The target, a helix-turn-helix transcriptional regulator from Campylobacterales, or possibly one domain of it: MNLSLIVGCKNHMKNLTPDELYKIIGQNVAKYRKEKGLSQLDLSLAMGYKSVSVVSGAEIYYNGKHFNLEHLLKISQILNIEISEFLKP

The starting binder, an antibody Fv: VH: EVQLVQSGAEVKKPGESLKISCKGSGYTFTDYSIGWVRQMPGKGLEWMGMIDLEDSKTYYSEKFKVQVTISADKSISTAYLQWSSLKASDTAMYYCARESEDSDYAYGYWGQGTLVTVSS VL: DIVMTQTPLSLSVTPGQPASISCRSSQSHVGPYAQPTLHWYLQKPGQSPQLLIYEESFRASGVPDRFSGSGSGTDFTLKISRVEAEDVGVYYCMQLVEMIYTFGQGTKVEIK

The predicted pose of the binder on its target:
């Protein structure tokens, strides 16, 4: 396979601020979590937490709360969703 | 078992102050927000505001923002709704509610309500 | 300010028949920071409200599977597949946007 023949991919993120990106990530986590039939508590427990607060805060960017890379890795493994899916607008 | 127990019914006159309470038990009080909901006689539910008990930050509906104060005393697991000067239009049932364990976007537990009657 | 509009405002249903309640949010645009979640409550006569459906479609604990919720964006629906006598009361939708909750005006469900 000669991947050098793939004409360049657009950077769909070039005009995003960090705040906007964290909100997109939170929205995507909530979307995929619901599609997989998990409540906020289900996801929180699977991530090793005792309550919904980390998930709920990050999903809506409450007071700047957001998912970090360690969170996204755990969520990716729990939901069986590639990390890149959480970044898509 | 999670319980929200509200203070008893009040009969007041216009201009008087009032502070009603909502005591949470059966859970760690500071892990959940407490909201307040008004129901005027024969009318629907109106969200008034809430307090996030982790950081004591309050959020108000624009309609109620200057009419009431929401507060809490964490040492006795109690949230409060307070008026400095009651009006006859404040006659209503007032509920407190706590977030659900499954989603803290929704109120999963409700107090029994406090009836406030304001008449001359 | 967000207005939540429920239709119908009143519903009289023969026992065993289906019922459907609609809820529409006045927030009609998708902002990059808007994260609306919609919930349904039932207030039975003389009782405090109780949670039925959270986050559009998840049933609260103890809620029978004859209750279902659906919808997205600005349009949401609560369905009762077979109305029973215990289902009478007022149904409210409630939406959370940017830490502000807003109730719909309620739909009264009665048995005829």
């Amino acid at each position: 396979m000669n991947l050098s023949l793939i004409v360049g991919c657009k950077n769909h993120m070039k005009n995003l601020t960090p705040d906007e990106l964290y909100k997109i990530i939170g929205q995507n986590v909530a979307k995929y979590r619901k599609e997989k039939g998990l409540s906020q508590l289900d996801l929180s427990l699977a991530m090793g937490y005792k309550s919904v607060s980390v998930v709920s805060g990050a999903e809506i960017y409450y007071n700047g709360k957001h998912f970090n890379l360690e969170h996204l890795l755990k969520i990716s493994q729990i939901l069986n969703i590639e990390i890149s899916e959480f970044l898509k607008p | 078992e999670v319980q929200l127990v509200q203070s008893g019914a009040e009969v007041k006159k216009p201009g008087e102050s009032l502070k009603i309470s909502c005591k949470g038990s059966g859970y760690t009080f500071t892990d959940y927000s407490i909201g307040w909901v008004r129901q005027m006689p024969g009318k629907g539910l109106e969200w008034m505001g809430m307090i996030d008990l982790e950081d004591s930050k309050t959020y108000y509906s624009e309609k109620f923002k200057v009419q009431v104060t929401i507060s809490a005393d964490k040492s006795i697991s109690t949230a409060y709704l307070q008026w400095s000067s009651l009006k006859a239009s404040d006659t209503a049932m007032y509920y407190c509610a706590r977030e659900s364990e499954d989603s803290d976007y929704a109120y999963g537990y409700w107090g029994q309500g406090t009836l406030v009657t304001v008449s001359s | 300010d967000i207005v939540m509009t429920q239709t119908p405002l009143s519903l009289s249903v023969t026992p065993g028949q289906p019922a459907s309640i609609s809820c529409r949010s006045s927030q009609s645009h998708v902002g990059p920071y808007a994260q609306p979640t919609l919930h349904w409550y039932l207030q039975k006569p003389g009782q405090s409200p109780q949670l039925l459906i959270y986050e559009e479609s998840f049933r609260a604990s103890g809620v029978p599977d004859r209750f279902s919720g659906s919808g997205s964006g600005t349009d949401f629906t609560l369905k009762i597949s077979r109305v029973e006598a215990e289902d009478v009361g007022v149904y409210y939708c409630m939406q959370l946007v940017e830490m502000i909750y807003t109730f719909g005006q309620g739909t009264k469900v009665e048995i005829k």

The site spanned helical target residues from Glu20 to Ile60, together with loop residues including Gly37 to Ser39, Tyr62, Asn63 and Lys65. The antibody's heavy chain (HC) placed CDR-H3 against target Gln40 and Ser56, and CDR-H2 against the Tyr62 loop. Its light chain (LC) brought CDR-L1 to target Gln27 and CDR-L2 to target Arg33 and Lys34. Binder positions are labelled HC or LC and numbered sequentially along each chain; unlabelled residue numbers belong to the target.

All structures and binding outcomes were computed rather than measured. Each variant was made from, and compared with, the best design up to that point, called the template.

In models of the complex, the HC Tyr105Thr variant bound less favorably than the template. The tyrosine, in CDR-H3, had rested against Gln40, Ser56 and Ile60, with hydrogen bonds to Gln40, Glu59 and the Ser56 backbone. The variant could not be placed reliably, but threonine was presumably too short to span this surface. Tyrosine was retained.

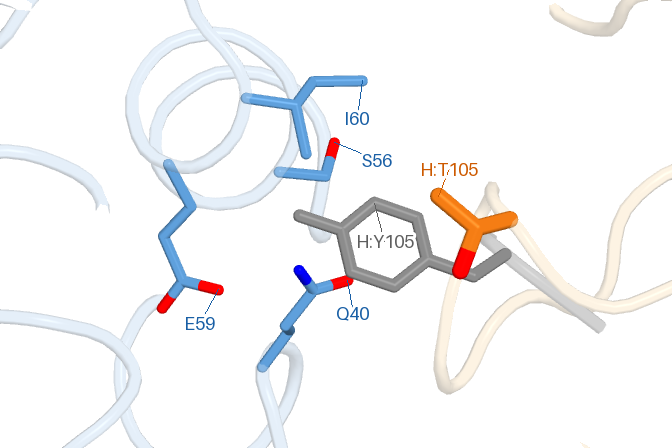
HC Tyr105Thr, with the old side chain in gray, the new one in orange, and target Gln40, Ser56, Glu59 and Ile60 in blue. These views use one predicted model apiece and draw its polar contacts as dashes; the text goes by what most predictions agree on, which may be fewer bonds.

Versus the template, the LC Gln35Met variant was predicted to be the stronger binder. The CDR-L1 glutamine had lain against Gln27 and Ile60 and hydrogen-bonded to the Glu59 backbone. Methionine instead packed against Gln27, Ala30 and Glu59, while LC Tyr33 gained a backbone hydrogen bond to Gln27. A flexible nonpolar chain apparently suited the patch around Ala30 better than an amide did. This variant became the template.

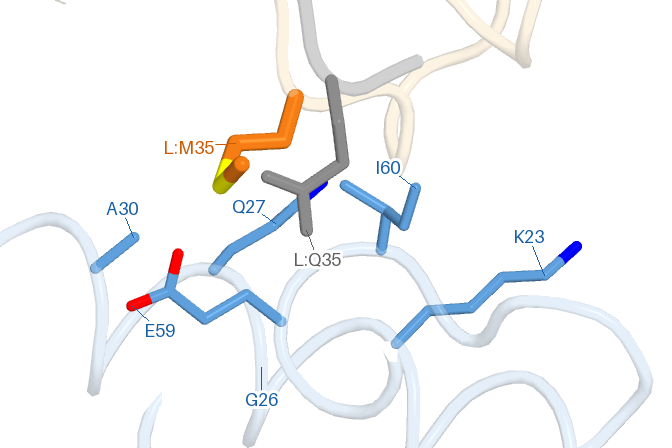
LC Gln35Met beside target Gln27, Ala30, Glu59 and Ile60.

The modelled interaction benefited from LC Thr37Ile. This CDR-L1 position lay at the margin of contact, where threonine had grazed Lys34 and isoleucine grazed Ile60. Elsewhere, LC Glu55 gained a salt bridge to Lys34 and HC Asp104 gained packing against Ser56, although HC Tyr105 lost its hydrogen bonds to Gln40 and Glu59. These mixed changes did not clearly explain the gain. The substitution was carried forward.

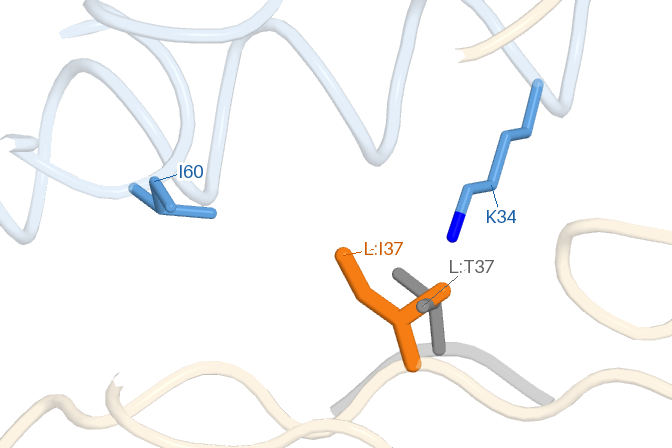
LC Thr37Ile with target Lys34 and Ile60.

LC Phe58Tyr was a large predicted regression from the template. The CDR-L2 phenylalanine had covered Gly37, Leu38 and Ser39, and the variant yielded no dependable binding geometry. One possible cause was that the added hydroxyl found neither room nor a hydrogen-bonding partner against this loop. Phenylalanine stayed.

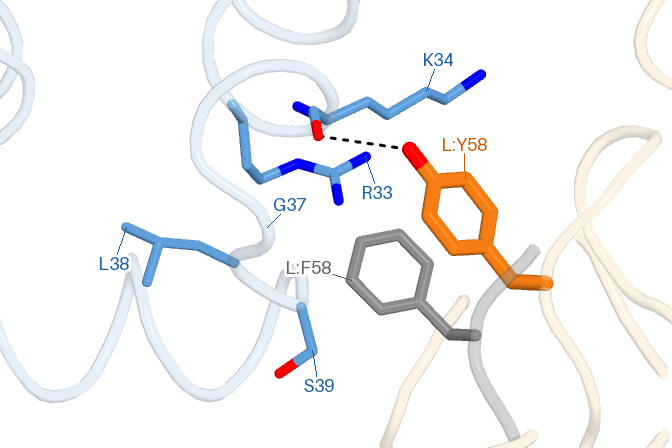
LC Phe58Tyr near target Lys34, Gly37, Leu38 and Ser39.

In the computed complex, the HC Asp104Gly variant bound more favorably than the template. The CDR-H3 aspartate had contacted Val52 and Ser56 and hydrogen-bonded to the latter. Glycine gave up those contacts and made a backbone hydrogen bond to Gln40, while the bridge from LC Glu55 to Lys34 lapsed. Removing the side chain may have freed the backbone, or spared the cost of partly burying a charge. This variant became the template.

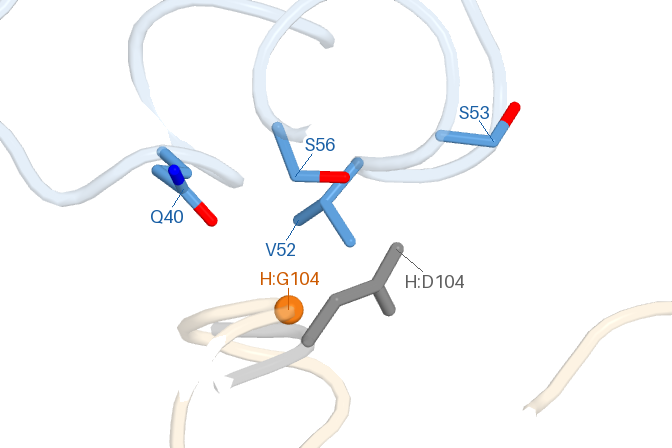
HC Asp104Gly among target Gln40, Val52, Ser53 and Ser56.

Against that template, the HC Ser103Tyr variant was expected to be much the weaker binder. The CDR-H3 serine had only brushed Gln40 and Val52, and tyrosine found no lasting partner. HC Tyr105 and LC Met35 gained some packing, but HC Asp52 and HC Tyr59 lost their hydrogen bonds to Tyr62. The bulky ring seemed to have shifted the fit as far away as CDR-H2, and serine was kept.

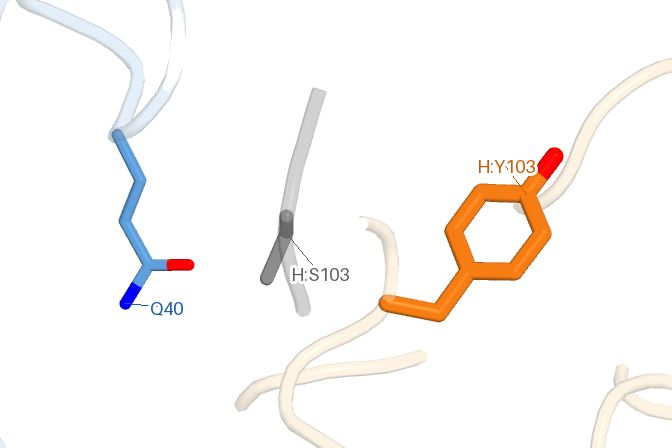
HC Ser103Tyr next to target Gln40.

The predicted interaction suffered greatly with LC Glu56Arg. The CDR-L2 glutamate had formed a salt bridge with Lys34, whereas arginine made no persistent contact, plausibly because the lysine repelled it. LC Glu55 took up a bridge to Lys34 and the heavy chain added some packing, but other contacts were lost, including the backbone bond between HC Asp102 and Leu41. The template was unchanged.

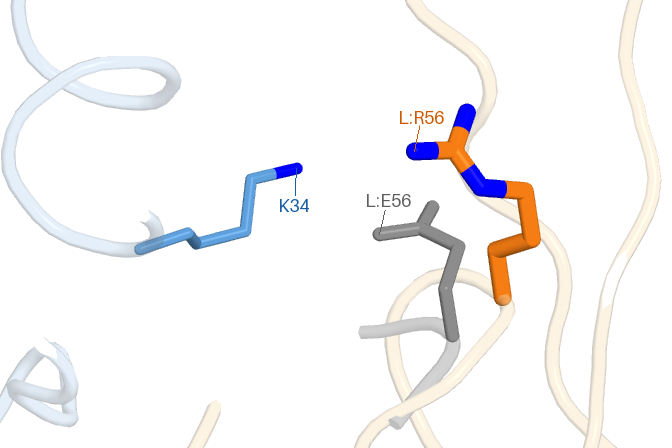
LC Glu56Arg with target Lys34.

HC Ser100Ala was a computed improvement on the template. Neither residue at this CDR-H3 position held a steady contact with the target. LC Glu55 regained its bridge to Lys34, and LC Tyr33 lost its packing against Leu16. The benefit was probably indirect, perhaps through the shape of the loop, though the contacts did not establish this. Alanine was carried forward.

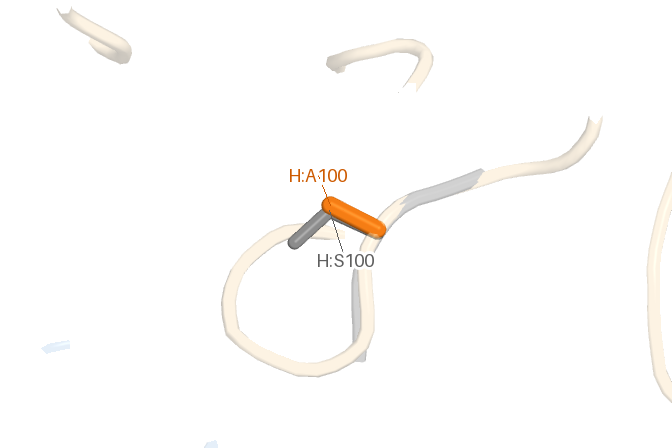
HC Ser100Ala, with no target residue near enough to be drawn.

In the models, the HC Asp102Gln variant bound about as favorably as the template. This CDR-H3 position formed backbone-to-backbone hydrogen bonds with Gln40 and Leu41 both before and after the substitution, suggesting that its charge mattered little. An added hydrogen bond from HC Tyr59 to Asn63 brought no evident advantage, and aspartate remained.

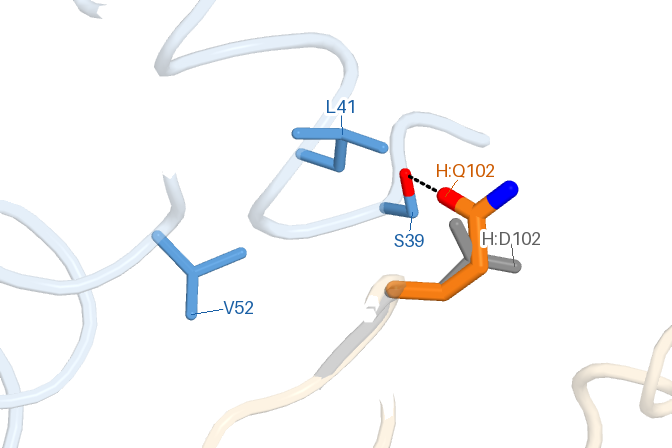
HC Asp102Gln beside target Ser39, Leu41 and Val52.

Compared with the template, the HC Asp102Ala variant was predicted to be a roughly equal binder. The same bonds to Gln40 and Leu41 survived with the side chain cut to a methyl group, as would be expected of recognition through the main chain. The substitution was not adopted.

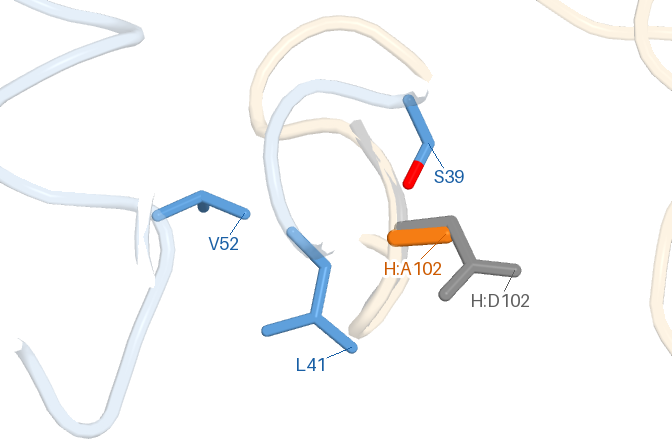
HC Asp102Ala beside target Ser39, Leu41 and Val52.

The computed interaction suffered with LC Phe58Ser. The ring had lain across Lys34, Gly37, Leu38 and Ser39, and serine held on to none of them. LC Tyr54 also lost its packing against Ser39, and HC Asp102 its backbone bond to Leu41. A small polar group apparently could not replace the broad nonpolar face, so phenylalanine was kept.

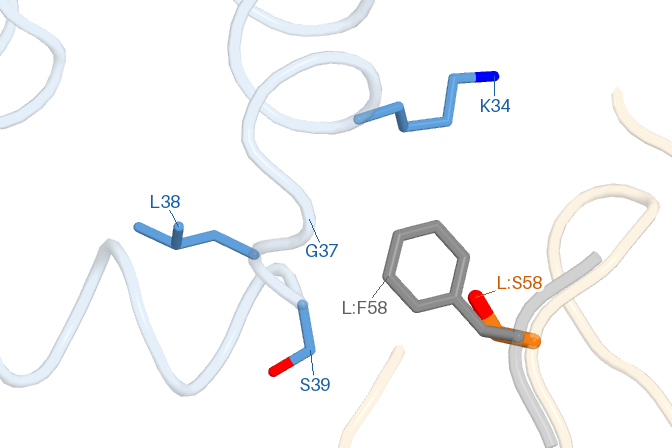
LC Phe58Ser with target Lys34, Gly37, Leu38 and Ser39.

LC Ala34Ser brought essentially no predicted change from the template. Alanine, in CDR-L1, had made only glancing contact with Gln27. Serine hydrogen-bonded to that residue through its backbone, and its new hydroxyl appeared to contribute little. Alanine stayed.

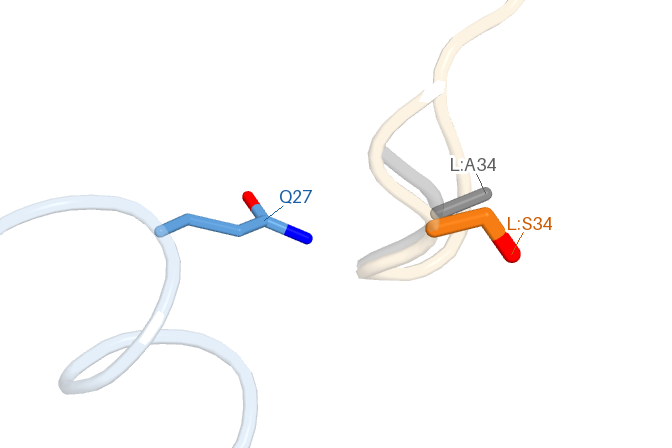
LC Ala34Ser next to target Gln27.

As modelled, the LC Glu55Arg variant bound far less favorably than the template. The CDR-L2 glutamate had formed salt bridges with Arg33 and Lys34 and packed against the lysine, despite the nearby negative charge of Glu59. No trustworthy arrangement emerged for the variant. Arginine would have replaced attraction to the basic pair with repulsion, a likely cause of the decline. Glutamate was retained.

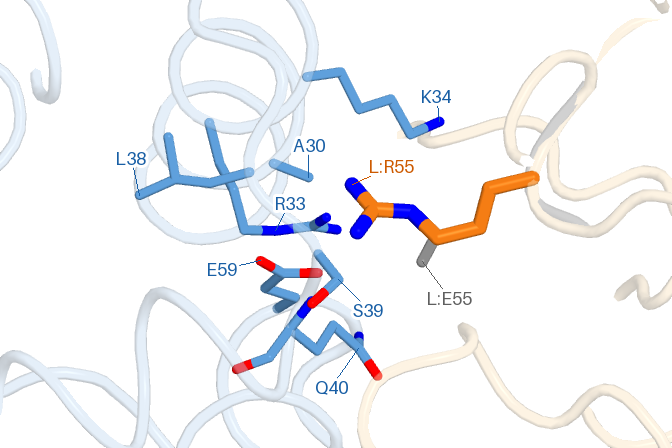
LC Glu55Arg laid onto the template's pose, near target Arg33, Lys34, Gln40 and Glu59.

Versus the template, the LC Glu55Asp variant was predicted to be a far weaker binder. Aspartate kept the bridge to Arg33 and still touched Lys34, but no longer formed an ion pair with it. HC Asp102 and HC Tyr105 also lost their hydrogen bonds to Gln40. Charge alone thus seemed insufficient, with glutamate's extra methylene probably needed to reach both basic residues. The template stood.

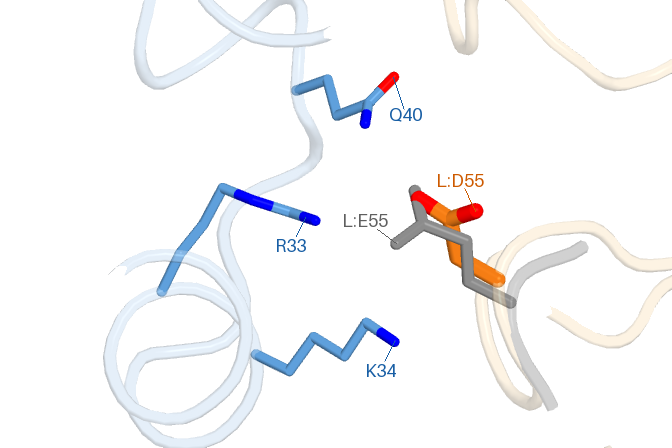
LC Glu55Asp among target Arg33, Lys34 and Gln40.

The modelled interaction suffered with LC Tyr54His. This framework tyrosine had packed against Ser39, which the smaller histidine scarcely reached. Some packing was gained nearby, but hydrogen bonds from HC Asp102 to Gln40 and from HC Tyr105 to Glu59 disappeared. The larger ring may have helped seat this stretch of the target, and it was kept.

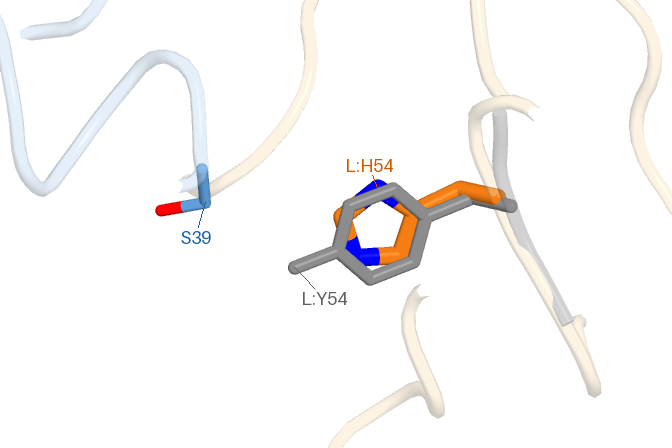
LC Tyr54His with target Ser39.

HC Gly104Glu was a large computed regression from the template. Glutamate contacted Val52 and hydrogen-bonded to Ser56, much as aspartate once had, but the backbone bond to Gln40 was lost, as was the packing of LC Tyr54 against Ser39. Both acids fared worse than glycine here, suggesting that their contacts did not repay the crowding or desolvation they caused. Glycine remained.

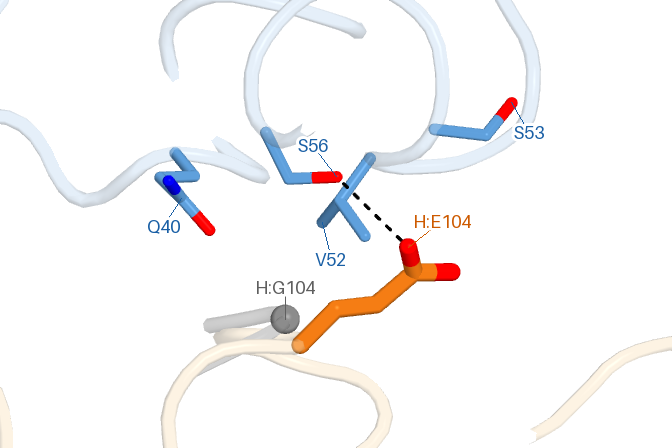
HC Gly104Glu among target Gln40, Val52, Ser53 and Ser56.

The best design combined LC Gln35Met, LC Thr37Ile, HC Asp104Gly and HC Ser100Ala. It was predicted to bind far better than the start, with a confidently modelled interface.

Its sequence: VH: EVQLVQSGAEVKKPGESLKISCKGSGYTFTDYSIGWVRQMPGKGLEWMGMIDLEDSKTYYSEKFKVQVTISADKSISTAYLQWSSLKASDTAMYYCAREAEDSGYAYGYWGQGTLVTVSS VL: DIVMTQTPLSLSVTPGQPASISCRSSQSHVGPYAMPILHWYLQKPGQSPQLLIYEESFRASGVPDRFSGSGSGTDFTLKISRVEAEDVGVYYCMQLVEMIYTFGQGTKVEIK

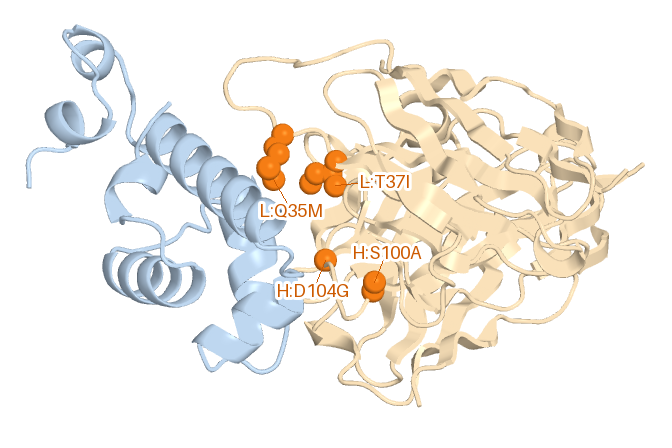
The whole final complex, with the target in pale blue, the binder in pale orange, and side chains that differ from the start as orange spheres.

Against this target, the predictions favored acidic side chains facing Arg33 and Lys34, with glutamate at LC 56 and the full reach of glutamate at LC 55. Beside them, the Gly37 to Ser39 loop was best covered by phenylalanine at LC 58 and tyrosine at LC 54. Around Gln40 and Leu41, they favored tyrosine at HC 105 and main-chain hydrogen bonds from glycine at HC 104 and from HC 102, where the side chain mattered little. Nonpolar residues were preferred at LC 35, near Ala30, and for less clear reasons at LC 37 and HC 100. CDR-H2 supplied polar contacts to Tyr62, Asn63 and Lys65, although its residues were never varied.

The predictions disfavored positive charge opposite the basic pair, a shorter acid at LC 55, either tyrosine or serine at LC 58, smaller replacements for the tyrosines at LC 54 and HC 105, a bulky ring at HC 103, and an acidic side chain at HC 104.